# Editing a minibinder against a bacterial DNA starvation/stationary phase protection protein

The target was a bacterial DNA starvation/stationary phase protection protein.

Target sequence: MTSTASLNPKANVSVVQALQETLADSFVLYFKTHSFHWNVEGPHFHSLHGMFEEQYTEQWTALDEIAERIRALGEYAPMSFAEISRHAEMSETEKKLSAMDMVKTLAEDNLALVSKLQAATEIAQEAGDEATADLFIGRTTVHEKNAWMLNSTAKK

Starting binder: SREEAKEYFRLAKVGLKIRNLIKRGKLEEAYELIKKNGEAFAAYLKYRLEKLKDKYGEDSPEYIKLKIFAEIAEKIAEEYAAKEAQ

In silico complex, binder last:
């Protein structure tokens, strides 16, 4: 028995797996950003409340795009939070954070998703799935911009 | 299978991290990741090279780039394993 046999998946299966992991982390990021929009306090409330809303609104739209790509490839999208949780690697937040800790958390989360998307892009390109690669590249651009906005906000 | 795809994606992420460490000259850190993933990473690189060769050919930038990375990773593993043995 060698690990080589476990590393011979069909190209379509590999692309769908990358989409599933991306979708799950995107759900976690969406909810964290929306929740921080609800719960943020402090002297920067107005600007943070608005920035978080812009980011979670865009993220919400992206969930549909990712899920529908899974459907277009012939697989079902997740049907439960349990299924999303099984694919997710992004950590949830279960305690109240300060405003700046919220900002730093989201910056790190966006960059973690960028790293995942870069690997996912390579998988899609290897499979010859240019449409899915383009989707991942587009998401990379958005999450890099989000991280820049958040890191700029966290700078003293 | 889904389990195979999950492991493949995990190793793709590991490979990207190793490549970035090498680019930054952090060779000992790259070695630790190579060693940690051992035969699984070697099998992953071999499988991926065969796929790129079949899809794009040996003369393609995709294949050549990965082949060079695999050779560098192997050399790092050999050199640092020899250092540990001393």
């Amino acid at each position: 028995m060698t690990s080589t046999a476990s590393l011979n998946p069909k190209a379509n299966v590999s692309v769908v797996q990358a989409l599933q992991e991306t979708l799950a982390d995107s759900f976690v990021l969406y909810f964290k950003t929306h929740s921080f929009h609800w719960n943020v306090e402090g002297p920067h409330f107005h600007s943070l409340h608005g920035m978080f809303e812009e980011q979670y609104t865009e993220q919400w739209t992206a969930l549909d795009e990712i899920a529908e790509r899974i459907r277009a490839l012939g697989e079902y999208a997740p049907m439960s939070f349990a299924e999303i949780s099984r694919h997710a690697e992004m950590s949830e937040t279960e305690k109240k954070l300060s405003a700046m800790d919220m900002v730093k958390t989201l910056a790190e989360d966006n960059l973690a998703l960028v790293s995942k998307l870069q690997a996912a892009t390579e998988i899609a390109q290897e499979a010859g799935d240019e449409a899915t690669a383009d989707l991942f590249i587009g998401r990379t651009t958005v999450h890099e911009k989000n991280a820049w906005m958040l890191n700029s906000t966290a700078k003293k | 299978s889904r389990e195979e795809a999950k492991e493949y994606f995990r190793l793709a992420k590991v490979g990207l991290k190793i490549r970035n460490l090498i680019k930054r000259g952090k060779l000992e850190e790259a070695y630790e990741l190579i060693k940690k993933n051992g035969e699984a990473f070697a099998a992953y690189l071999k499988y991926r090279l065969e796929k790129l060769k079949d899809k794009y050919g040996e003369d393609s930038p995709e294949y050549i780039k990965l082949k060079i990375f695999a050779e560098i990773a192997e050399k790092i593993a050999e050199e640092y394993a020899a250092k540990e043995a001393q």

Every structure and every change in binding described here was computed rather than measured.

## Design 1: Glu62Arg

Binder Glu62, in helix 4, had no steady contact with the target. Glu62Arg was flagged in the prediction as probably tighter than the starting binder, and this design became the current lead. The arginine rested against target Gln125. Removing a negative charge near the target's acidic Glu126 and Glu130 may have helped.

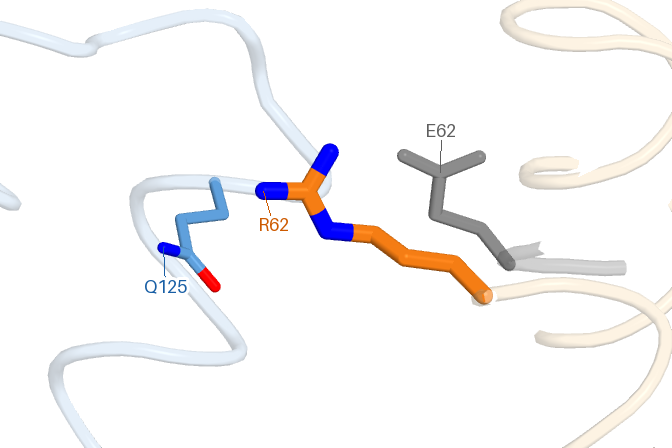
Glu62Arg beside target Gln125, with the old side chain in gray, the new one in orange and target residues in blue. In every panel, a dashed line is a polar contact in that particular model; some don't hold up in repeat predictions, and the text doesn't count them.

## Design 2: Arg62Thr

Threonine replaced the arginine that lay against target Gln125. The edit left predicted binding neither tighter nor looser, so the current lead kept Arg62. Threonine only grazed target Glu126, while binder Phe9 gained contact with target Gln17. This suggested that shedding the glutamate had mattered more than touching Gln125.

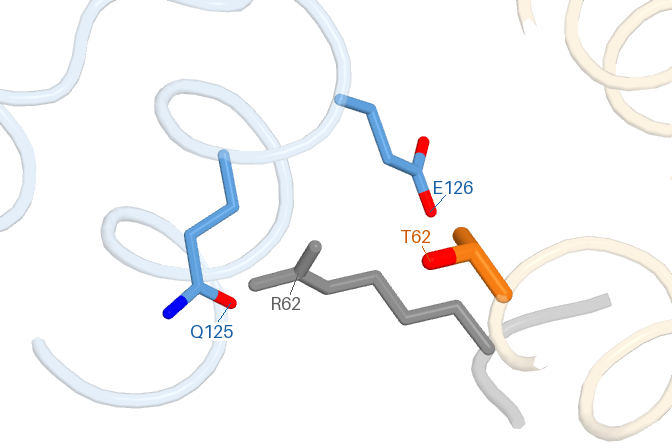
Arg62Thr with target Gln125 and Glu126.

## Design 3: Tyr47Arg

Binder Tyr47, in helix 3, lay against target Asn8 and hydrogen-bonded to it and to the backbone of Pro9. Predicted affinity with Tyr47Arg was essentially unaltered, and the edit was dropped. Arginine found no steady partner, and binder Arg48 lost its salt bridge to target Glu126. The tyrosine's hydrogen bonds were apparently dispensable.

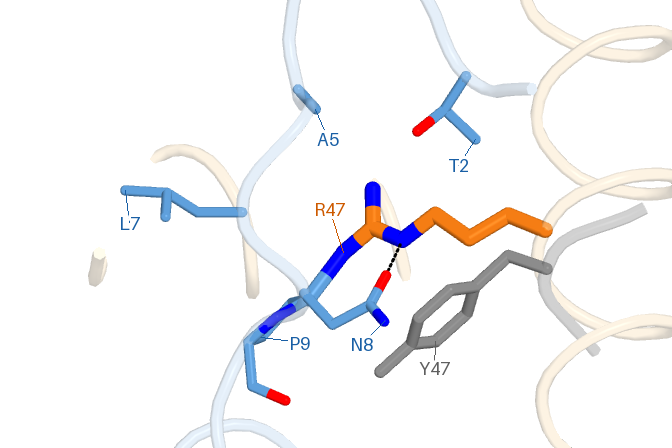
Tyr47Arg with target residues including Asn8 and Pro9.

## Design 4: Ala12Val

Binder Ala12, in helix 1, touched target Ile123. The prediction marked Ala12Val as probably indistinguishable from the current lead, which stood. Valine reached both Ala119 and Ile123 on the target. Binder Tyr8 and Leu16 gained packing against target Glu126 and Glu122, respectively, but binder Arg48 lost its bridge to Glu126, so gains and losses may have cancelled.

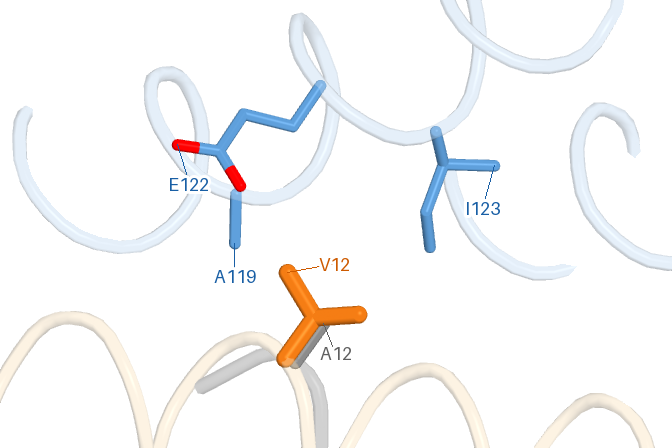
Ala12Val with target Ala119, Glu122 and Ile123.

## Design 5: Phe9Val

Binder Phe9, in helix 1, nestled among the target's helical residues Ala18, Glu21, Lys116, Ala119, Ala120 and Ile123. Phe9Val was expected to make the binder neither tighter nor looser, and was not kept. Valine touched only target Gln17 and Ile123, and binder Arg62 left target Gln125. Binder Lys13 was no longer close to target Lys116, so reduced repulsion may have offset the lost packing.

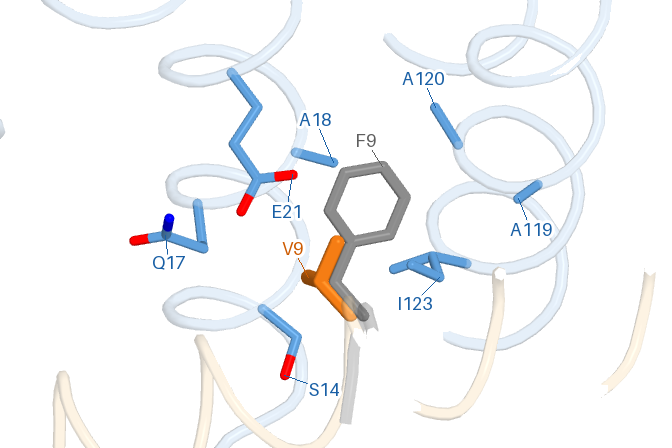
Phe9Val with target residues including Gln17, Ala18 and Ile123.

## Design 6: Ala40Tyr

Binder Ala40, in helix 3, had no regular partner on the target. Computed affinity for Ala40Tyr was about the same, and alanine stayed. The tyrosine reached target Ala5, near the start of that chain, where a contact may have been too peripheral to matter.

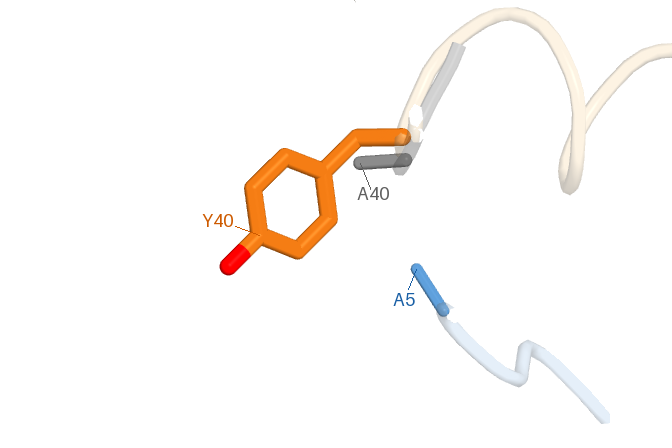
Ala40Tyr with target Ala5.

## Design 7: Arg48Leu

Binder Arg48, in helix 3, formed salt bridges with target Glu122 and Glu126 and leaned on the latter. Arg48Leu was flagged as probably looser than the current lead in the prediction, and was set aside. The complex could not be modelled with confidence. A likely cause was that uncharged leucine could pair with neither glutamate.

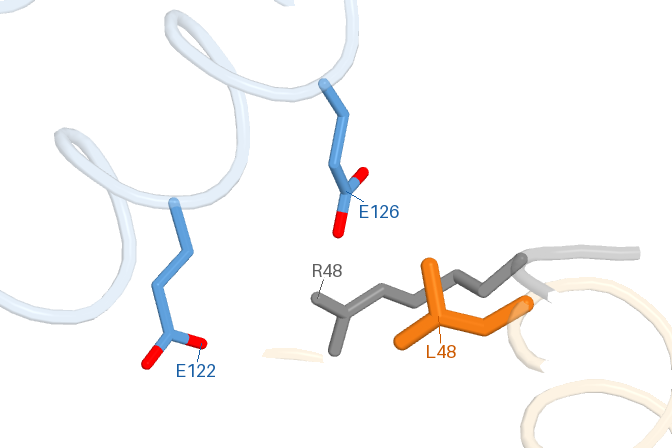
Arg48Leu with target Glu122 and Glu126.

## Design 8: Leu16Val

Binder Leu16, in helix 1, rested on target Gln118. Leu16Val was predicted to make a tighter binder, and it joined Glu62Arg in the current lead. Valine touched target Ser115 and Ala119 as well as Gln118. The shorter side chain plausibly sat more snugly against this target helix.

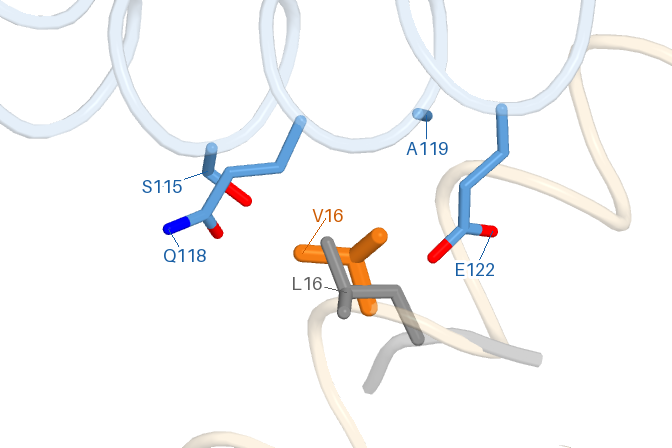
Leu16Val with target Ser115, Gln118, Ala119 and Glu122.

## Design 9: Phe9Asp

Aspartate replaced binder Phe9, which now touched target Gln17 alongside its earlier partners. Predicted affinity was severely compromised, and the edit was discarded. No reliable bound arrangement emerged. Burying a charge among the target's alanines and Ile123 would probably have stripped it of water with little in return.

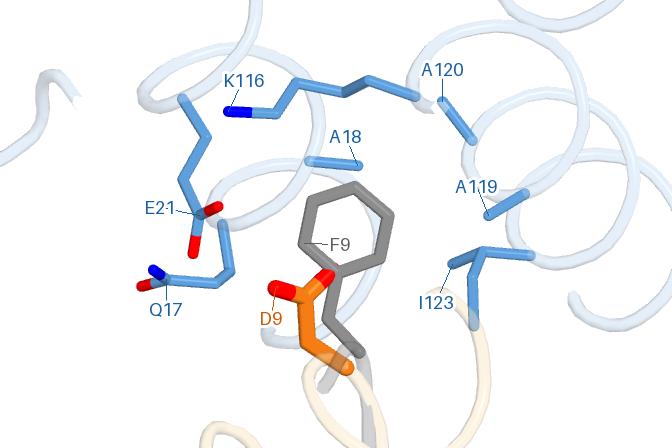
Phe9Asp laid onto the earlier design's pose, with target residues including Ala18, Glu21 and Ile123.

## Design 10: Arg48Pro

In the current lead, binder Arg48 lay against target Glu122 and formed a salt bridge with it. The prediction flagged Arg48Pro as probably far looser, so arginine stayed. Proline merely brushed target Glu126. Like leucine it removed the charge, and, lacking a backbone amide hydrogen, it probably also disturbed helix 3.

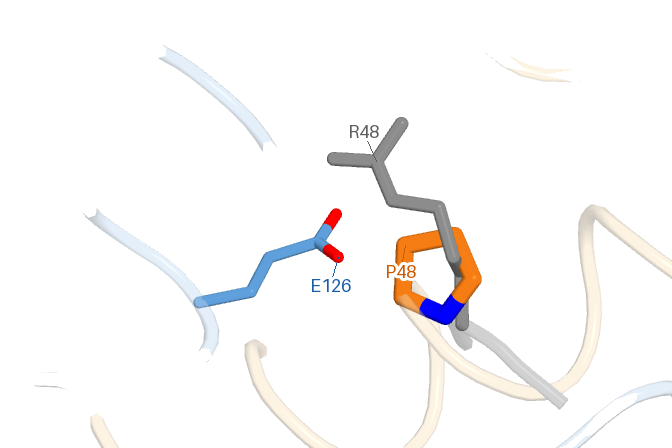
Arg48Pro with target Glu126, the old binder laid onto the new pose.

## Design 11: Phe9Met

Methionine replaced the binder's Phe9 ring in the target's alanine-rich patch. The edit made the modelled binder looser and was not carried forward. Methionine retained only target Ala18, Ala120 and Ile123. A flexible chain may have fitted less well than the ring, though lost contacts alone did not explain why valine had been tolerated in an earlier lead.

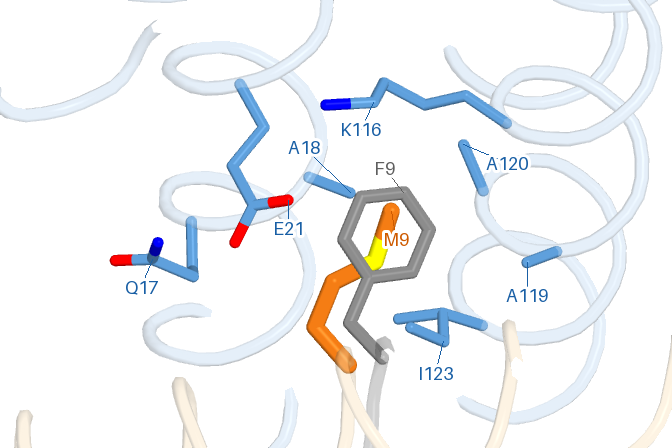
Phe9Met with target residues including Ala18, Ala120 and Ile123.

## Design 12: Asn20Glu

Binder Asn20, in helix 1, made only glancing contact with target Ser115 and Gln118. Predicted affinity for Asn20Glu was effectively unchanged, and the current lead stood. Glutamate hydrogen-bonded to Ser115, perhaps merely replacing a bond to water.

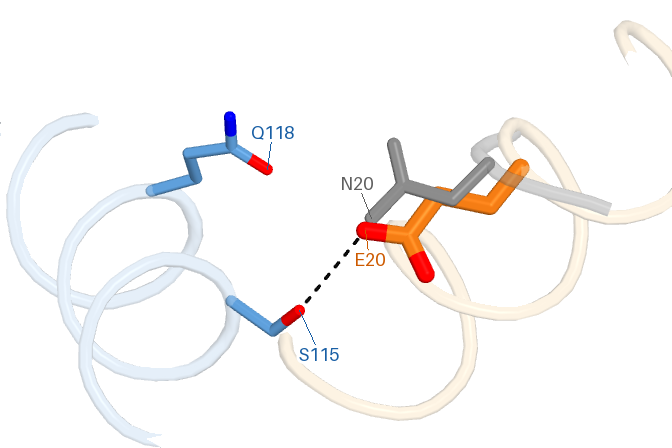
Asn20Glu with target Ser115 and Gln118.

## Design 13: Phe9Lys

Lysine took the place of binder Phe9, whose partners included target Ala18, Glu21 and Ile123. It was flagged as probably far looser in the prediction and was rejected. The binder could not be placed reliably. Together with Phe9Asp, this suggested that the site disfavored a charge of either sign.

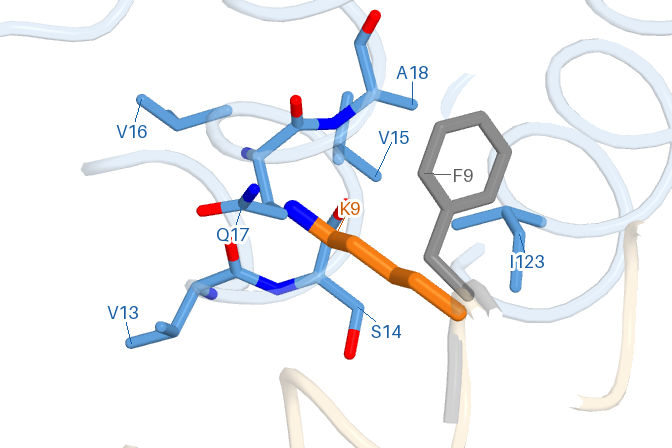
Phe9Lys laid onto the earlier design's pose, with target residues including Ser14, Gln17 and Ile123.

## Design 14: Tyr44Ser

Binder Tyr44, in helix 3, made no lasting target contact. Tyr44Ser was computed to make the binder tighter and entered the current lead. Serine made no steady contact either, but binder Tyr8 and Leu52 gained packing against target Ser14 and Glu126, respectively, and binder Tyr56 gained a hydrogen bond to target Glu130. Removing the bulky ring may have let the binder settle differently.

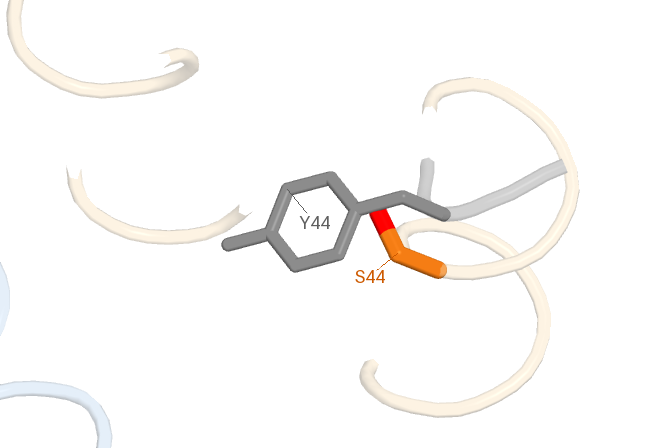
Tyr44Ser, with no target residue close enough to be drawn.

## Design 15: Lys6Gln

Binder Lys6, in helix 1, lay against target Gln17. Expected affinity with Lys6Gln was about the same, so lysine was retained. Glutamine preserved the contact, which apparently did not require a positive charge.

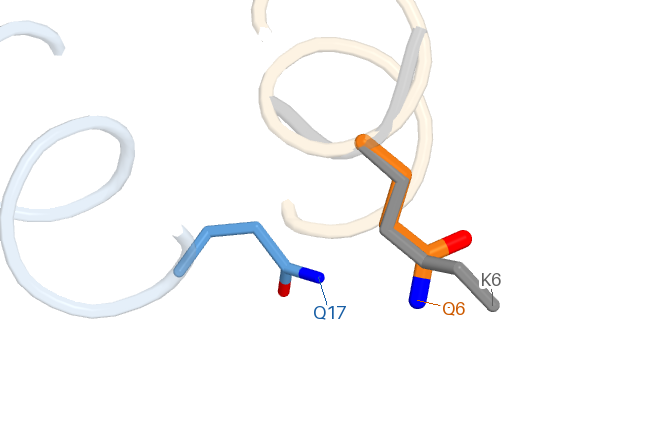
Lys6Gln with target Gln17.

## The final design: Leu16Val, Tyr44Ser and Glu62Arg

The best design overall carried these three edits. It was predicted to bind far more tightly than the starting binder, through a confidently modelled interface.

Final binder: SREEAKEYFRLAKVGVKIRNLIKRGKLEEAYELIKKNGEAFAASLKYRLEKLKDKYGEDSPRYIKLKIFAEIAEKIAEEYAAKEAQ

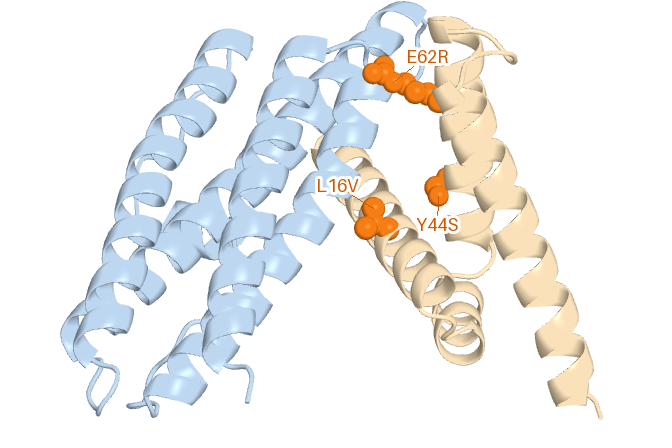
The final complex, with the target in pale blue, the binder in pale orange and side chains that differ from the start as orange spheres.

## What this target wants from a binder

On binder helix 1, the predictions favored phenylalanine at position 9, against target Ala18, Ala119, Ala120 and Ile123. Valine was tolerated there, whereas methionine fared worse. At position 16 they favored a compact valine against target Ser115, Gln118 and Ala119.

Facing the target's acidic Glu122, Glu126 and Glu130, they favored arginine at binder position 48, and arginine or threonine over glutamate at 62. Serine was preferred to tyrosine at 44, probably for indirect reasons.

The predictions argued most strongly against a charge at binder position 9 and proline at 48. Extra contacts from positions 12, 20 and 40 brought no clear predicted gain.